Interviewer: What surface of the target does the binder cover?

Designer: The target is a bacterial DUF362 domain-containing protein. The binder, a minibinder of 82 residues, slots its first strand between two target strands near the C-terminus and lays its other strands over a neighbouring, largely hydrophobic patch. All the structures and binding effects here are computed estimates, and only experiments could confirm them.

Interviewer: The target sequence is: MEYSLQGGVCQNSSRKTCYKVEVPGAKSLKKTAVHELVLESDVLINIPVLKNHRGTHLTIAMKNLMGIVWDRLAYHSNDLDQCIADFCLYKKPDLNIVDAYRVMMKDGPQGSVPGNAVLKKTLLISEDLVAIDAAATKIFGMKPEEVRYIKVANELGIGNMNLNELKIKKHVIS

The starting binder, which is the current lead, is: DDDDDDDFNVVFEIQPSDDAPEDVEAEVDAEKSDLRVRVRVVKDDDGNEVLIVRLIFKGRRYRVRLESRNGVRVYVEDTEEQ

Every edit is to the binder. What happens with P to K at position 21, E to Q at position 25 and K to L at position 58?

Designer: This variant is predicted to bind worse. In a binder loop, K58 forms a salt bridge with target D94, whereas leucine only grazes target V43. The other edits give up faint contacts with the target's tail, and the binder shifts. The lost charge pair is a plausible cause, though it isn't isolated.

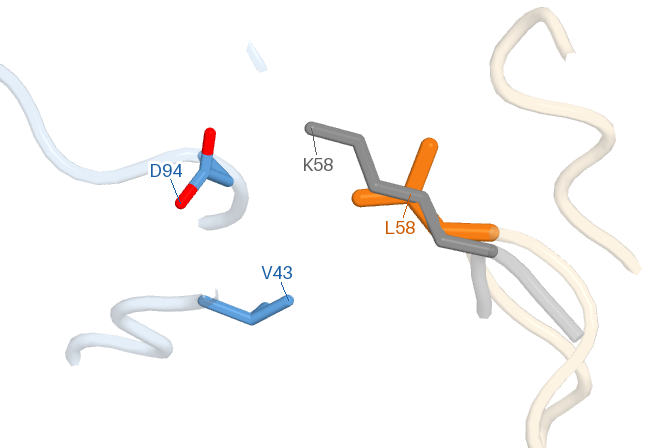
K to L at position 58 beside target V43 and D94, with the old side chain gray, the new one orange and target residues blue. These views use one predicted model apiece and draw its polar contacts as dashes; the text goes by what most predictions agree on, which may be fewer bonds.

Interviewer: How about E to Q at position 49, in the fourth strand?

Designer: Predicted binding is essentially unchanged, so the current lead stays. Glutamine still rests against target Y101 but loses glutamate's hydrogen bond to it. That bond seems dispensable, or is offset by new contacts around binder F8 and V11.

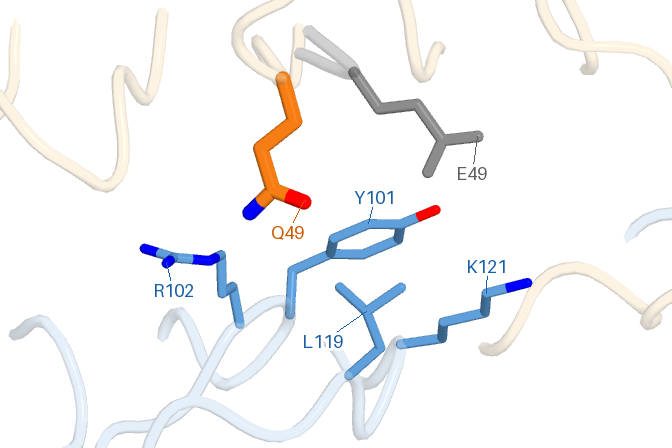
E to Q at position 49, with target Y101, R102 and K121.

Interviewer: And F to H at position 8, K to I at position 58 and R to S at position 73?

Designer: That combination is inferior by the score. In the N-terminal loop, H8 adds a hydrogen bond to target E127, and binder S73 brushes target Q6. But isoleucine at position 58 cannot pair with target D94, which may outweigh those gains.

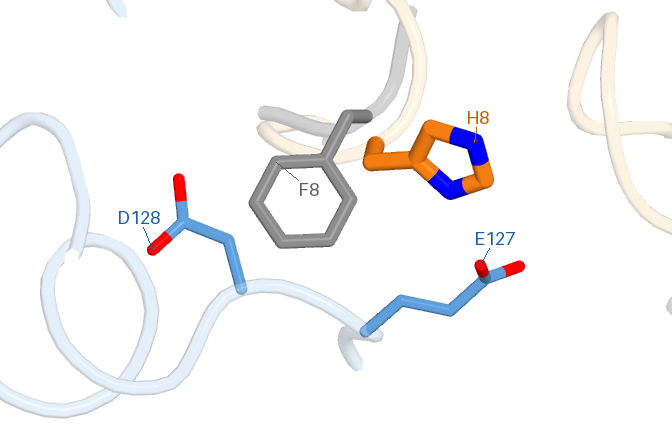
F to H at position 8, near target E127 and D128.

Interviewer: What about D to E at position 4, A to V at position 26 and V to L at position 72?

Designer: Predicted binding is weaker. Binder E4 loses a faint contact with target K167. However, V26 in the second strand reaches target H171 as well as I173, and L72 stays against target I47 while its backbone bonds to Q6. These contacts don't explain the decline.

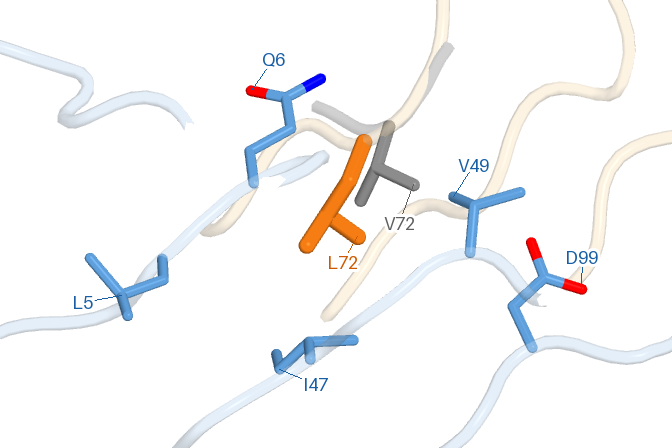
V to L at position 72, with target Q6, I47 and V49.

Interviewer: Take V to T at position 10, F to Y at position 12 and E to R at position 31.

Designer: This variant is predicted to bind better and becomes the current lead. Binder T10 and Y12, leading into and within the first strand, keep their predecessors' contacts, including target K169. Their hydroxyls may suit that lysine's polar surroundings. Binder R31 makes no lasting contact. Elsewhere, binder D6 gains a salt bridge with K169, and F8 a backbone bond with target D128. No single edit can take the credit.

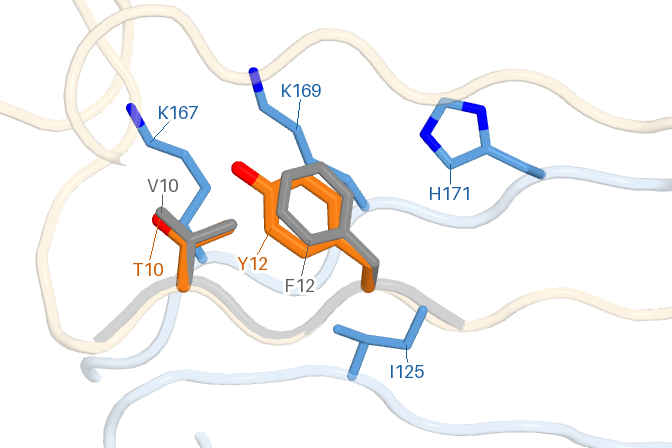
F to Y at position 12 and V to T at position 10, with target I125, K167 and K169.

Interviewer: What comes of E to I at position 13, Q to E at position 15, V to E at position 28 and R to N at position 60?

Designer: It is predicted to bind much worse. The first strand keeps its backbone pairing at positions 13 and 15, but both side chains lose target T122, and isoleucine removes an acid from beside target K170. Binder N60 drops the salt bridge with target D42. A new hydrogen bond from binder E28 to target H171 apparently cannot compensate.

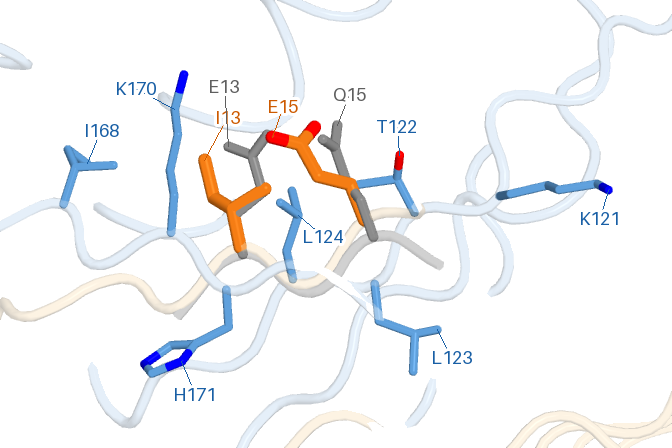
E to I at position 13 and Q to E at position 15, with target T122, L124 and K170.

Interviewer: Consider V to P at position 11, E to G at position 67 and V to E at position 76.

Designer: Together they are predicted to impair binding. Binder V11 pairs through its backbone with target K167 and K169, and proline, lacking an amide hydrogen, loses the K167 bond. Binder E76 also brings a negative charge near target E2, while G67 just skims target D99. The broken bond or the repulsion could be responsible.

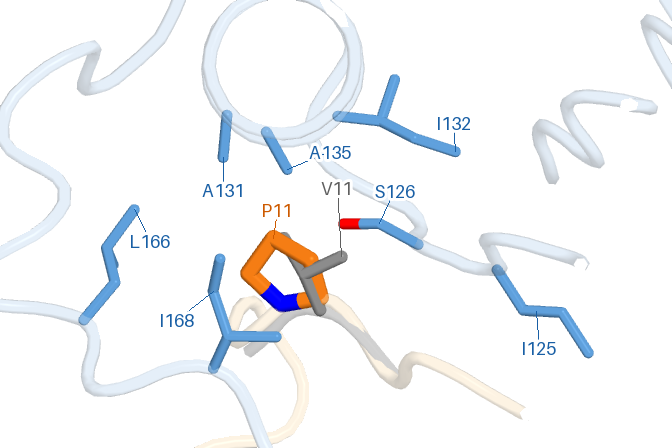
V to P at position 11, among target S126, A131, A135 and L166.

Interviewer: How does the binder fare with T to W at position 10, Y to M at position 12, S to F at position 17 and D to S at position 78?

Designer: Its predicted binding weakens. Binder W10 trades target K167 and K169 for I125 and E127, and M12 also lets go of K169. Binder F17 touches the target's tail but loses the backbone bond with I173, and position 78 stays out of contact. The larger hydrophobic groups at 10 and 17 may be poor substitutes for the contacts they displace.

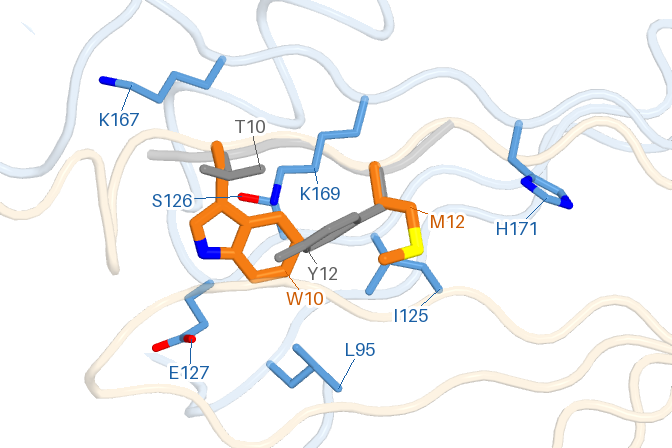
T to W at position 10 and Y to M at position 12, with target I125, E127 and K169.

Interviewer: What about D to Q at position 2, L to I at position 35, F to V at position 57 and V to D at position 74?

Designer: By the score, it is inferior. In the fourth strand, F57 spans target V43, D94 and L95, while the smaller valine reaches only V43 and I45. Binder D74 puts a charge against hydrophobic target V49. Either could be costly. Binder I35 keeps target L95, and position 2 remains free.

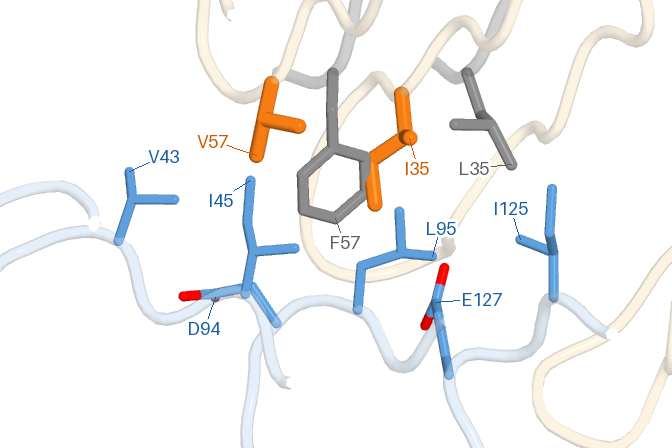
F to V at position 57 and L to I at position 35, with target V43, I45, D94 and L95.

Interviewer: Suppose we have F to P at position 8, E to G at position 67, S to P at position 68 and V to P at position 72.

Designer: Predicted binding is stronger, and all four edits enter the current lead. They all sit in loops. Binder P72 meets target P48 and V49, where valine had no lasting contact in the previous lead. Binder P68 leans on target R102 in place of a backbone hydrogen bond, and G67 grazes it. Binder P8 loses the backbone bond with target D128. Prolines may help by stiffening these loops, but the contributions can't be separated.

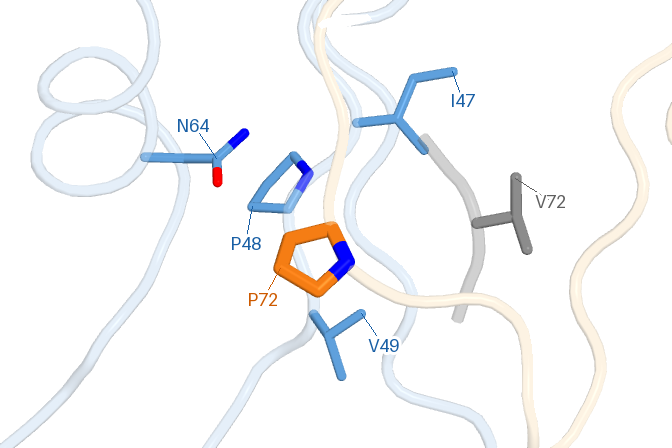
V to P at position 72, with target I47, P48 and V49, and the old binder laid onto the new pose.

Interviewer: And K to L at position 32?

Designer: This edit is predicted to improve binding, so it is carried forward. The loop lysine has no consistent partner, whereas leucine lies against target E127, probably along the nonpolar part of its side chain. Nearby, binder D29 gains a backbone hydrogen bond to target K169, which suggests that the loop settles more closely.

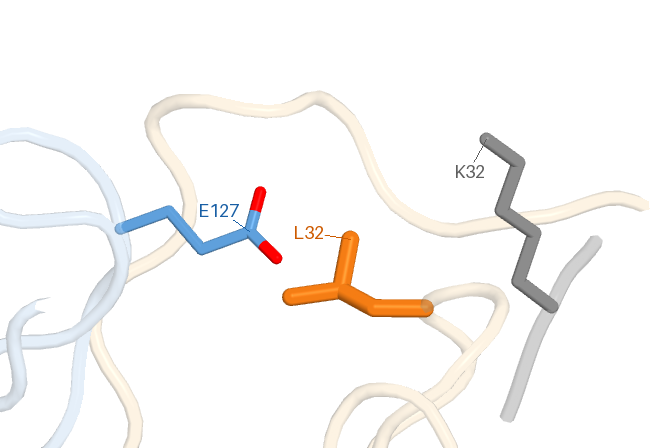
K to L at position 32 beside target E127, with the old binder laid onto the new pose.

Interviewer: What follows from I to L at position 14, L to N at position 35, V to A at position 41 and Y to T at position 62?

Designer: Predicted binding is far weaker. In the first strand, L14 trades target I173 for H171. In the third, N35 loses target L95 and A41 loses faint contacts. In the fifth, T62 hardly reaches target I45, which tyrosine covers. The likely cause is hydrophobic coverage thinning in several places at once.

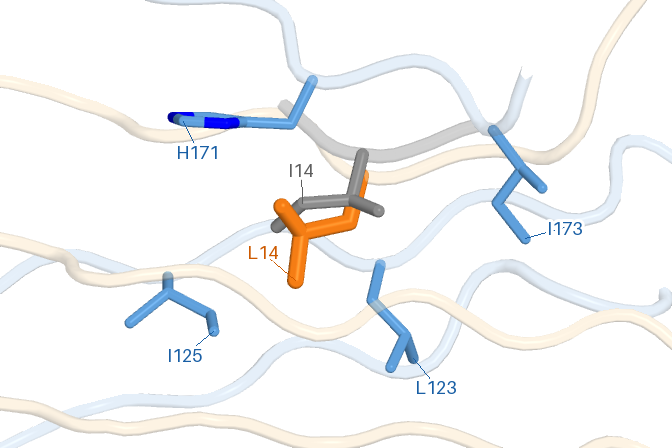
I to L at position 14, among target L123, I125, H171 and I173.

Interviewer: How about P to D at position 16, where the first strand ends?

Designer: It is about level by the score and isn't kept. Aspartate retains proline's contacts with target Y101 and K121, adding a hydrogen bond to the former and a backbone bond with the latter. Those gains may be offset by the cost of stripping water from a charge, or by the loss of proline's rigidity.

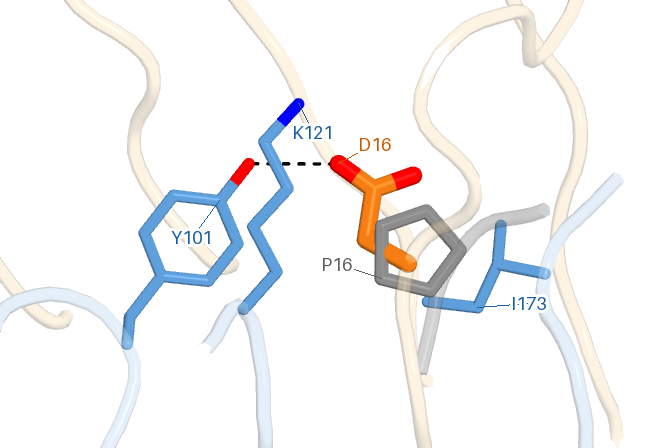
P to D at position 16, with target Y101 and K121.

Interviewer: And D to L at position 34?

Designer: The variant is predicted to bind worse. Neither residue contacts the target from this loop, yet binder D29 loses its salt bridge and backbone hydrogen bond with target K169. The effect seems indirect, with aspartate perhaps helping to shape the loop.

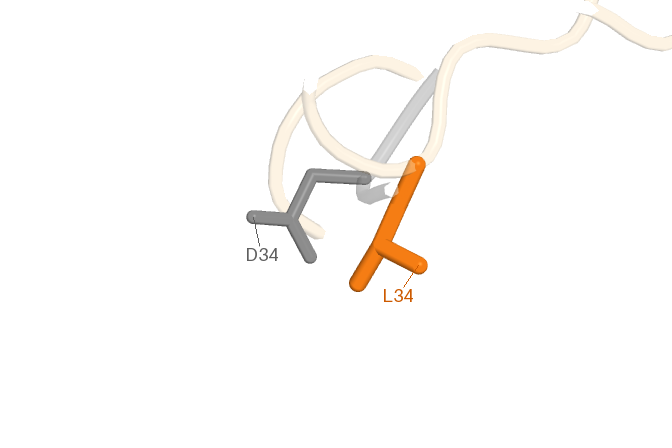
D to L at position 34, with no target residue close enough to be drawn.

Interviewer: Take Y to F at position 12, K to A at position 58 and L to Y at position 66.

Designer: These are predicted to impair binding severely. Binder F12 keeps tyrosine's contacts, and Y66 in the fifth strand adds target I47. But A58 abandons the salt bridge with target D94, and binder D29 loses its hold on target K169. Every replacement of K58 accompanies weaker predicted binding, though always alongside other edits.

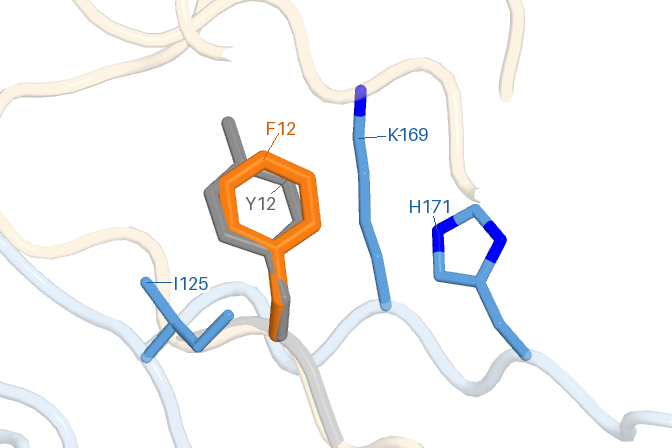
Y to F at position 12, with target I125, K169 and H171.

Interviewer: What about P to A at position 16, E to L at position 25, L to I at position 35 and R to P at position 60?

Designer: That variant is far inferior by the score. Binder P60 loses the salt bridge that arginine now makes with target E2, and proline may distort the fifth strand. Binder A16 loses target Y101, L25 loses a faint contact with target I173, and I35 keeps target L95. The binder also shifts, so blame is hard to assign.

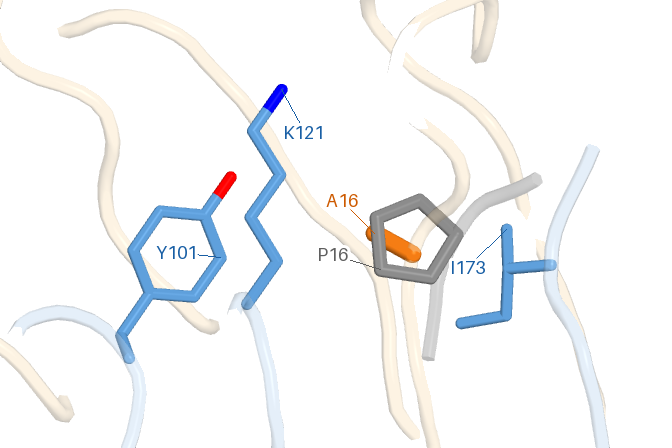
P to A at position 16, near target Y101 and K121.

Interviewer: What does V to P at position 11 do by itself?

Designer: It is predicted to bind far worse. Proline again breaks the backbone bond with target K167, and it loses valine's contacts with target L124, S126 and I132. Next door, binder T10 loses its hydrogen bond to S126. With the edit isolated, the natural inference is that this strand position needs an amide hydrogen and a well-fitting side chain.

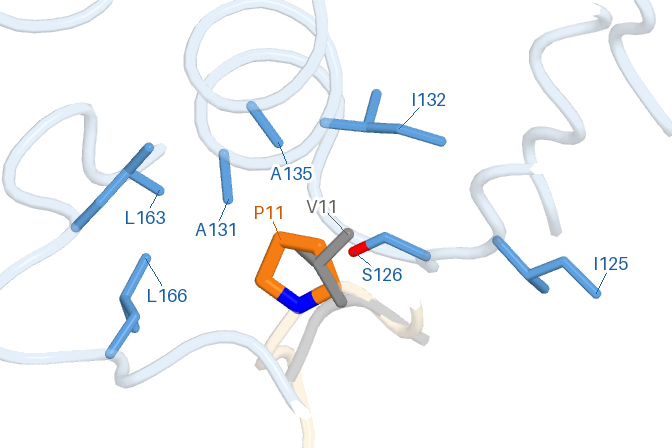
V to P at position 11, with target S126, A131, I132 and L166.

Interviewer: Which design is best overall?

Designer: The current lead, which is predicted to bind far better than the start, with a confidently modelled interface. It carries P8, T10, Y12, R31, L32, G67, P68 and P72, and its sequence is: DDDDDDDPNTVYEIQPSDDAPEDVEAEVDARLSDLRVRVRVVKDDDGNEVLIVRLIFKGRRYRVRLGPRNGPRVYVEDTEEQ

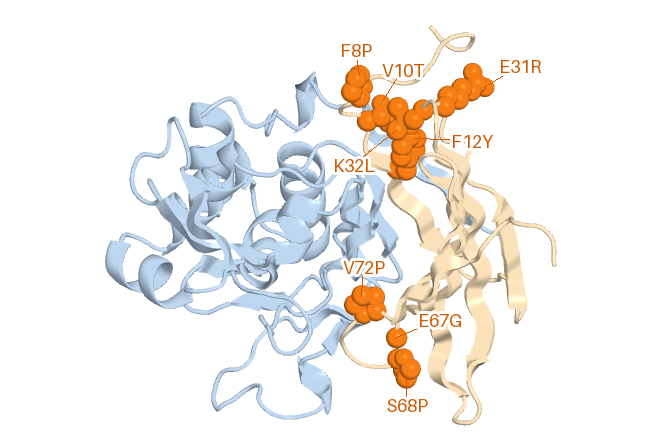
The final complex, with the target pale blue, the binder pale orange and side chains that differ from the start as orange spheres.

Interviewer: So what does this target want from a binder?

Designer: The predictions favor an unbroken strand at binder positions 11 to 15, paired with target L123 and I125 on one side and K167 through I173 on the other. Its side chains alternate between hydrophobic groups and more polar ones in part: V11 and I14 fit nonpolar sites, Y12 lies along target I125 and K169, and E13 and Q15 meet target T122.

They also favor substantial hydrophobic side chains at binder positions 35, 57 and 62, covering target L95, V43 and I45, and leucine at position 32 against target E127. Around the rim, they favor binder K58 facing target D94, R60 facing target E2, and acids near target K169. Much of this comes from grouped edits, so individual roles remain inferences.

Proline appears acceptable in the loops at positions 8, 68 and 72. The predictions argue against proline at position 11, shrinking the hydrophobic side chains, removing the rim salt bridges, and assuming that a loop residue such as binder D34 is expendable because it doesn't touch the target.